The target is an antibiotic biosynthesis monooxygenase from Actinomycetes.

Target sequence: MSIVLLVEYTPLEGKKDELLEALTSGAAAVHAEAGCEKYAFHSTKEKVYLIESWADKDALEAHANGEPIKALRAATQDLLAEQASITPLRPAPSGDPQKGTI

Starting nanobody, numbered sequentially along the chain: QVQLQESGGGLVQAGGSLRLSCAASGSLDDFLREGWYRQAPGKQRELVAVIILPFTQYADSVKGRFTISRDNAKNTVYLQMDSLRPEDTAVYYCNALDYDGNMEDYWGQGTQVTVSS

In silico complex, binder last:
């Protein structure tokens, strides 16, 4: 069963655009990981958000211990005001399968 | 059905330490999130520390003082609480979010931590 995560990043003052650039520059490596179903960044004026979906728990564990995420942490650790907030989400499929499911 | 059993609470002087334990009736590998919440009298339950493998999250009020860890062989989650303050006084609840199907939260019965000044 797919695991969906919502991640909220809080950048240091004045660092939001630099943070978003660093995070998005590593996205292709994450997309190539086995079991990556979604890995998509969004932002507000003040924060960066990531919505990710992994095929199962093994895929998520491999991602969490993989080199792509280690590189992303190293590239972004000095751009964050606090540790990223992670919220697991259960999909609630509705209506059109493509439009109502991530 | 998952059962969670907390232990290790008690009365301690400010500046002291306690270690809380949460023994799970099943494998920790079945959880997407496990950790600790607390509720002080007259307040809402709040996150203290959680593991969403391998990531950890802490409430700002406990960062640098509390450390969450897990022991897979014992199916146990720990909260090491150092430099305790009177405002840490609360009932501490173990929580686990089940990966399997329903995304249900399981809660322990709670353990009282009282920090005297």
């Amino acid at each position: 069963m797919s695991i969906v995560l919502l991640v909220e990043y809080t950048p240091l003052e004045g660092k939001k655009d630099e943070l978003l650039e660093a995070l998005t520059s590593g996205a292709a490596a994450v997309h190539a990981e086995a079991g990556c179903e979604k890995y998509a960044f969004h932002s507000t004026k003040e924060k960066v958000y990531l919505i990710e979906s992994w095929a199962d728990k093994d895929a998520l564990e491999a991602h969490a211990n993989g080199e792509p995420i280690k590189a992303l942490r190293a590239a972004t650790q000095d751009l964050l005001a606090e540790q990223a907030s992670i919220t697991p989400l259960r999909p609630a499929p509705s209506g059109d399968p493509q439009k109502g499911t991530i | 059905q998952v059962q969670l059993q907390e232990s290790g609470g008690g009365l301690v002087q400010a500046g002291g330490s306690l270690r809380l334990s949460c023994a799970a009736s099943g494998s920790l590998d079945d959880f997407l999130r496990e950790g600790w919440y607390r509720q002080a009298p007259g307040k809402q339950r709040e996150l203290v520390a959680v593991i969403i493998l391998p990531f950890t999250q802490y409430a700002d009020s406990v960062k640098g003082r509390f450390t969450i860890s897990r022991d897979n062989a014992k199916n146990t989650v720990y909260l090491q609480m150092d430099s305790l303050r009177p405002e840490d006084t609360a009932v501490y609840y173990c929580n686990a979010l089940d990966y399997d199907g329903n995304m249900e939260d399981y809660w322990g019965q709670g353990t009282q931590v009282t920090v005297s000044s």

All structures and outcomes described here come from a prediction model, and real binding may differ.

## Candidate 1: D29V and L53Y

With D29V in the nanobody's CDR1 and L53Y in CDR2, the model finds binding about as likely as before. One mutation removes a charge and the other adds an aromatic ring, but neither design can be placed reliably on the target, so there are no contacts to compare. The starting design remains the running best.

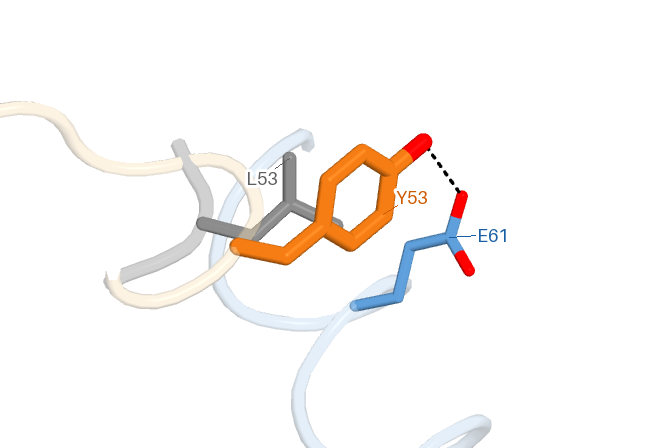
L53Y near target E61, with the old side chain in gray, the new one in orange and target residues in blue. Here and below, any dashes link polar atoms that lie close in one sampled model; the text follows the consensus of the predictions, so the two can differ.

## Candidate 2: F55Y and Q57K

The CDR2 mutations F55Y and Q57K make predicted binding more likely, and both are carried forward. A defined pose now emerges. Y55 rests against target V7 and I86 and hydrogen-bonds to target E52, while binder K57 only brushes target Q83, A84 and S85. Tyrosine keeps the ring and adds a hydroxyl, which may help locate the loop, although the lysine could also contribute.

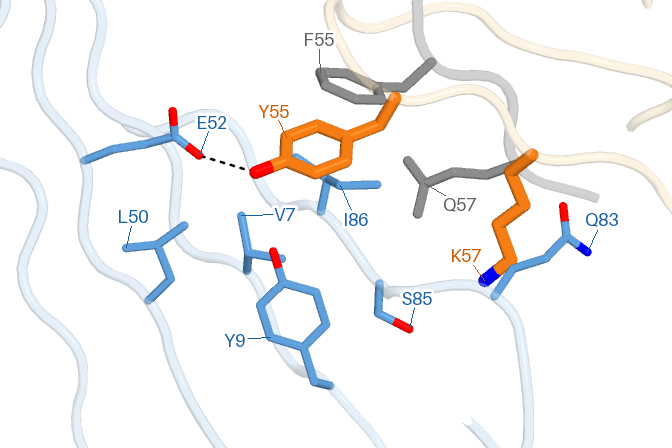
F55Y and Q57K with target V7, E52, Q83, S85 and I86 among the surrounding residues.

## Candidate 3: L32T and L53N

Combining L32T in CDR1 with L53N in CDR2 leaves the nanobody less likely to bind, by the model. In the running best, L32 lies against target I3 and P88, and L53 against target A64. With more polar side chains at both positions the pose becomes uncertain, plausibly because nonpolar contact is lost. Neither mutation is kept.

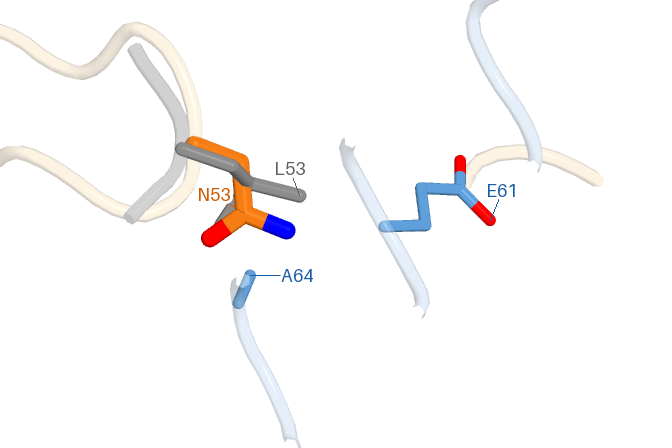
L53N beside target E61 and A64.

## Candidate 4: L32I and Y58Q

L32I and Y58Q leave the modelled chance of binding essentially unchanged. Isoleucine covers target I3 and P88 as leucine does. Binder position 58, in CDR2, hydrogen-bonds to target Q83 through its backbone, which glutamine can do as well as tyrosine. Binder I52 loses touch with target L5, at no evident net cost. The running best stands.

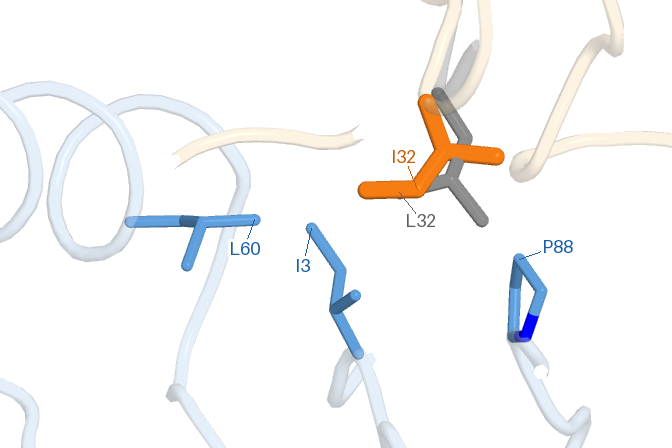
L32I among target I3, L60 and P88.

## Candidate 5: P54S and D98P

P54S in CDR2 and D98P in CDR3 yield a design that the model rates far more likely to bind. It becomes the running best.

The pose shifts. P54 had nestled against target H63, A64 and I69, with a backbone hydrogen bond to target R73, whereas S54 has no lasting contact. P98 just grazes target R90, where D98 held nothing steadily. The new grip lies mostly elsewhere: binder R33 meets target P88, and Y55 leans on target Q83 and hydrogen-bonds to the backbone of target A84. Binder F31, I52 and L53 give up contacts with target K57, L5 and A64, respectively.

Contacts at the mutated positions do not explain the gain. Proline restricts the backbone, so freeing CDR2 while stiffening CDR3 may let the loops seat differently.

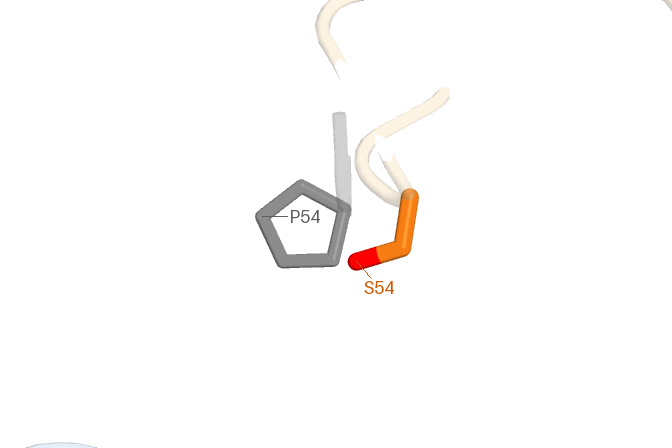
P54S, with the old binder laid onto the new pose and no target residue close enough to draw.

## Candidate 6: L32V and K57Y

Predicted binding becomes far less likely with L32V and K57Y, and both are dropped. In the running best, binder K57 lies along target S85 and hydrogen-bonds to it and to the backbone of target Q83. A rigid tyrosine may be unable to copy that flexible reach, and valine offers target I3 and P88 less surface than L32 does. The model no longer settles on a pose.

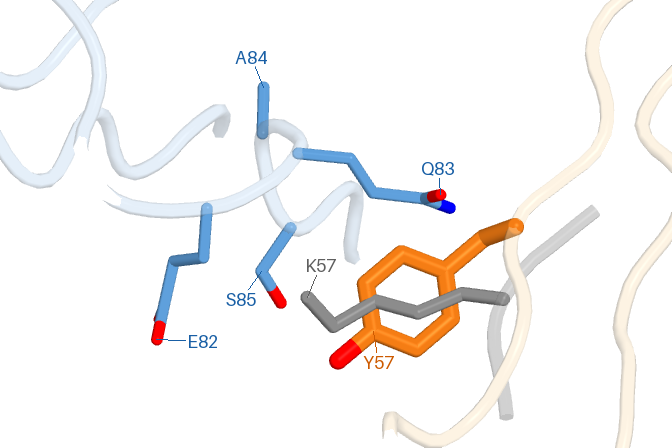
K57Y beside target E82, Q83, A84 and S85.

## Candidate 7: L53V and T56I

The CDR2 pair L53V and T56I is about as likely to bind as the running best, by the model, and is not adopted. V53 retains leucine's contacts with target L60 and E61 and adds A64. I56 preserves the backbone hydrogen bond to target Q83, so the threonine hydroxyl appears dispensable. Nearby gains, including a hydrogen bond from binder S54 to target N65, may be offset by binder R33 and I52 leaving target P88.

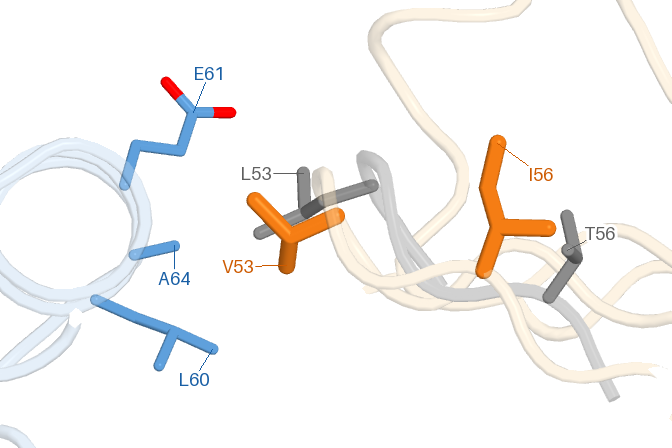
L53V and T56I with target L60, E61 and A64.

## Candidate 8: D29S and K57F

D29S together with K57F sharply lowers the modelled likelihood of binding, so the running best stays. No reliable pose remains. Binder D29 had hydrogen-bonded to target K57 through its backbone, which serine could in principle still do. Phenylalanine at binder position 57, however, cannot form side-chain hydrogen bonds to target Q83 or S85. A ring here has now twice accompanied a large setback, though never as the sole mutation.

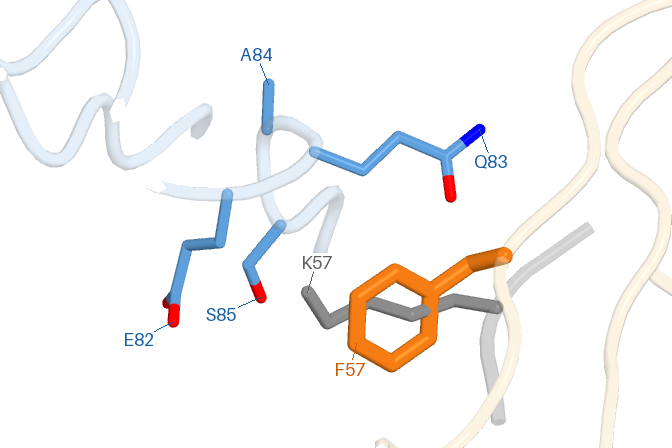
K57F next to target E82, Q83, A84 and S85.

## Candidate 9: L32W and D100P

The design carrying L32W in CDR1 and D100P in CDR3 is much less likely to bind, in the model's estimate, and is set aside. Tryptophan may crowd the space that L32 fills between target I3 and P88. Proline constrains the backbone at a position where D100 uses it to hydrogen-bond to target R90. Either change could account for the loss of a defined pose.

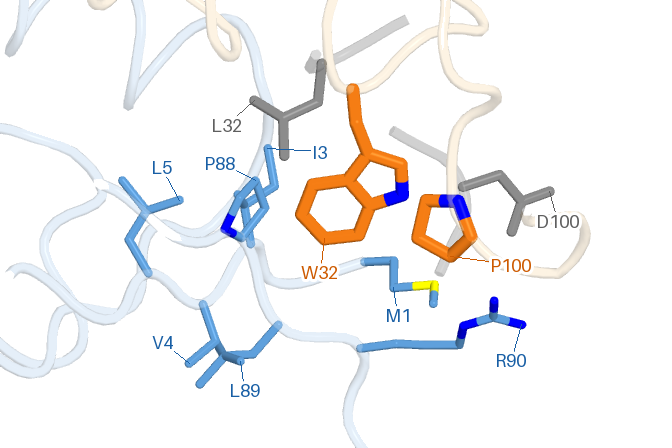
L32W and D100P with nearby target residues, including M1, I3, L5, P88 and R90.

## Candidate 10: P98W and Y99D

With P98W and Y99D in CDR3, the model considers binding less likely, and neither is retained. Y99 had covered target I3 and K57. D99 instead forms a salt bridge with target R90, while W98 finds no stable partner. The pose moves, taking binder R33 off target P88 and Y55 off target Q83 and A84. The new charge pair apparently cannot make up for the lost packing or the lost proline.

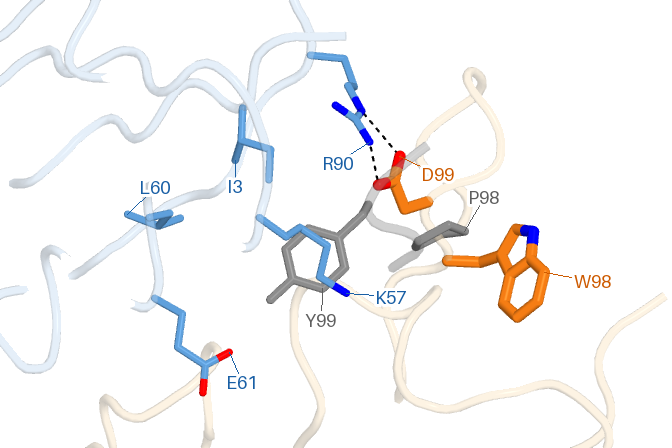
P98W and Y99D with target I3, K57, L60, E61 and R90.

## Candidate 11: I52V and L97I

I52V in CDR2 and L97I in CDR3 reduce the predicted chance of binding, leaving the running best in place. I52 spans target I86 and P88, but the shorter valine reaches only I86. I97 still touches target P88. Despite some new contacts elsewhere, binder L32 leaves target I3 and Y55 loses its hydrogen bond to the backbone of target I86. This nonpolar patch seems sensitive to small changes in shape.

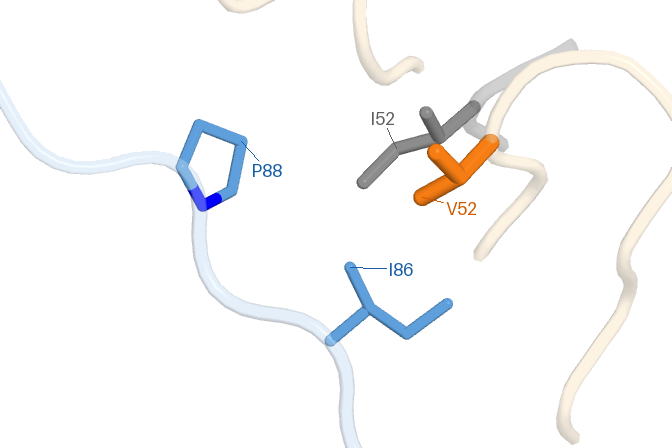
I52V against target I86 and P88.

## Candidate 12: Y55F and L97I

Pairing Y55F with L97I gives a nanobody less likely to bind, by the model, and it is passed over. F55 stays on target I86 but loses tyrosine's packing on target Q83 and A84 and its hydrogen bonds to the backbone of A84 and I86. This suggests that the hydroxyl matters. Yet L97I, though it keeps contact with target P88, also appears in the previous setback and may share the cost.

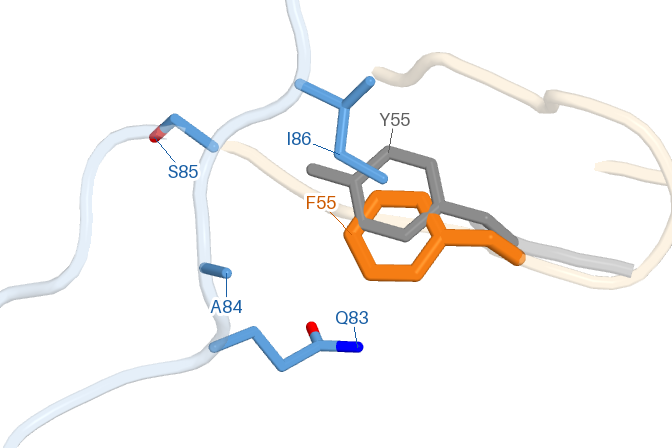
Y55F alongside target Q83, A84, S85 and I86.

## Candidate 13: Y55S and L97N

The model judges binding far less likely after Y55S and L97N, and both are discarded. The nanobody has no dependable placement. Serine has a hydroxyl but lacks the ring that gives Y55 its reach and its packing on target I86. Asparagine puts a polar amide where L97 meets target P88. Both changes probably weaken the same nonpolar patch.

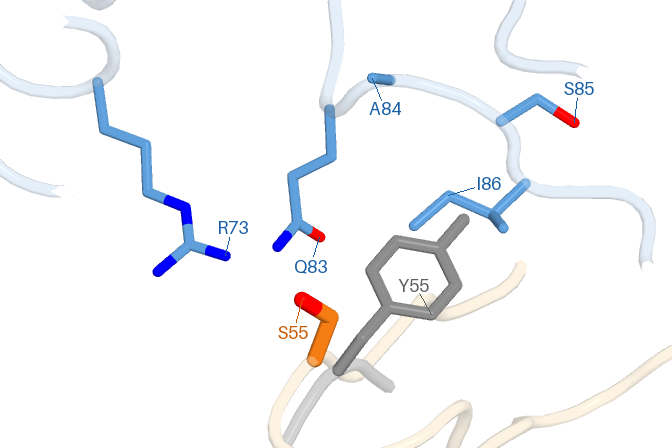
Y55S with target R73, Q83, A84, S85 and I86.

## Candidate 14: L53H and D100Y

L53H with D100Y comes out less likely to bind in the model, so the running best is unchanged. H53 touches target L60, E61 and A64. Y100 lies on target M1 and hydrogen-bonds to the backbone of target K57, which also gains a salt bridge with binder D30. However, the backbone hydrogen bonds from binder positions 100 and 103 to target R90 disappear, as does the contact of binder R33 with target P88. These may be worth more than their replacements.

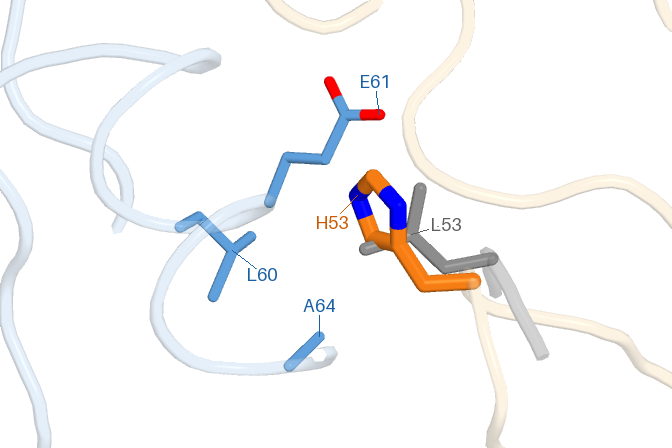
L53H near target L60, E61 and A64.

## Candidate 15: Y55W and N102V

For Y55W in CDR2 and N102V in CDR3, the predicted likelihood of binding falls, and neither goes forward. V102 gains a backbone hydrogen bond to target R90, which N102 only skimmed. W55 sits on target S85 and I86 but lacks tyrosine's hydrogen bonds to the target backbone. As with phenylalanine, a ring without the hydroxyl appears to be an incomplete substitute.

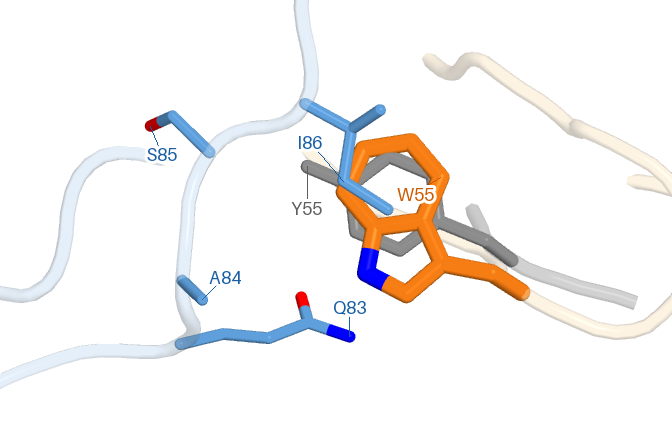
Y55W beside target Q83, A84, S85 and I86.

## Candidate 16: Y99V and E104D

The CDR3 mutations Y99V and E104D make the design more likely to bind, by the model, and it becomes the running best. V99 keeps the contact with target I3 but leaves target K57, which now hydrogen-bonds to the backbone of binder F31. D104 loses glutamate's faint contact with target R90. A backbone hydrogen bond to R90 is gained at binder P98 and lost at G101, and Y55 no longer packs on target A84. A compact nonpolar residue at binder position 99 may let the loops settle better, though its effect cannot be separated from that of E104D.

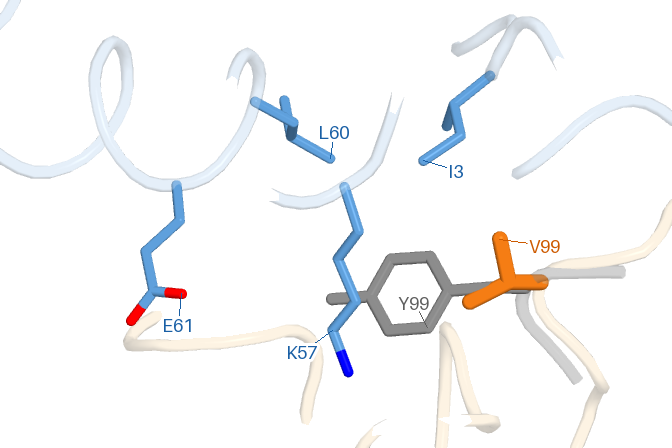
Y99V with target I3, K57, L60 and E61.

## Candidate 17: L53R and T56S

With L53R and T56S in CDR2, binding is predicted to be far less likely, and both are rejected. The pose becomes unresolved. L53 had rested on target L60 and E61, and a long, charged arginine may fit poorly there despite the nearby glutamate. Serine could in principle keep the backbone hydrogen bond from T56 to target Q83, but its lack of branching might loosen the loop.

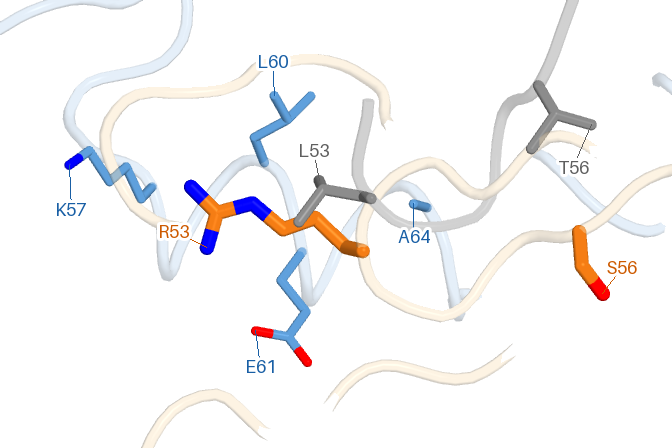
L53R and T56S with target K57, L60, E61 and A64.

## What the target favors

The best design overall is candidate 16, which carries P54S, F55Y, Q57K, D98P, Y99V and E104D. By the model it is far more likely to bind than the starting nanobody, and its interface is predicted with confidence.

Final sequence: QVQLQESGGGLVQAGGSLRLSCAASGSLDDFLREGWYRQAPGKQRELVAVIILSYTKYADSVKGRFTISRDNAKNTVYLQMDSLRPEDTAVYYCNALPVDGNMDDYWGQGTQVTVSS

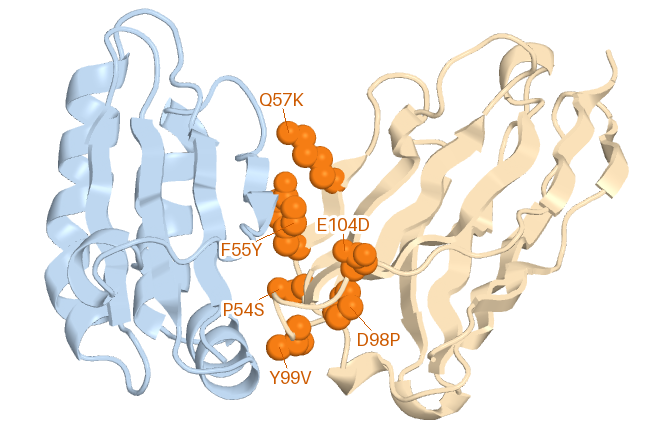
The final complex, with the target in pale blue, the binder in pale orange and side chains that differ from the start as orange spheres.

The predictions favor medium-sized nonpolar side chains over the target's strand residues I3, I86 and P88, supplied by binder L32, I52, L97 and V99, with R33 also resting on P88. At binder position 55 they favor tyrosine, whose ring packs on target Q83 and I86 while it hydrogen-bonds to the backbone of A84 and I86. Leucine or valine at binder position 53 suits the target helix at L60 and E61.

Much of the polar recognition uses the binder's backbone: D29 and F31 bond to target K57, T56 to target Q83, and P98, D100 and M103 to target R90. Loop shape therefore probably matters as much as side-chain identity, and the predictions favor serine at binder position 54 together with proline at 98. They also favor keeping lysine at binder position 57 over an aromatic ring, although it is not among the final design's steady contacts.

Since mutations come in pairs, each warning is an inference. The predictions argue against polar or charged replacements for the binder's nonpolar anchors, shrinking I52, markedly resizing L32, replacing Y55, and disturbing the CDR3 backbone around D100. A new salt bridge is not enough to improve predicted binding when established contacts are given up with it.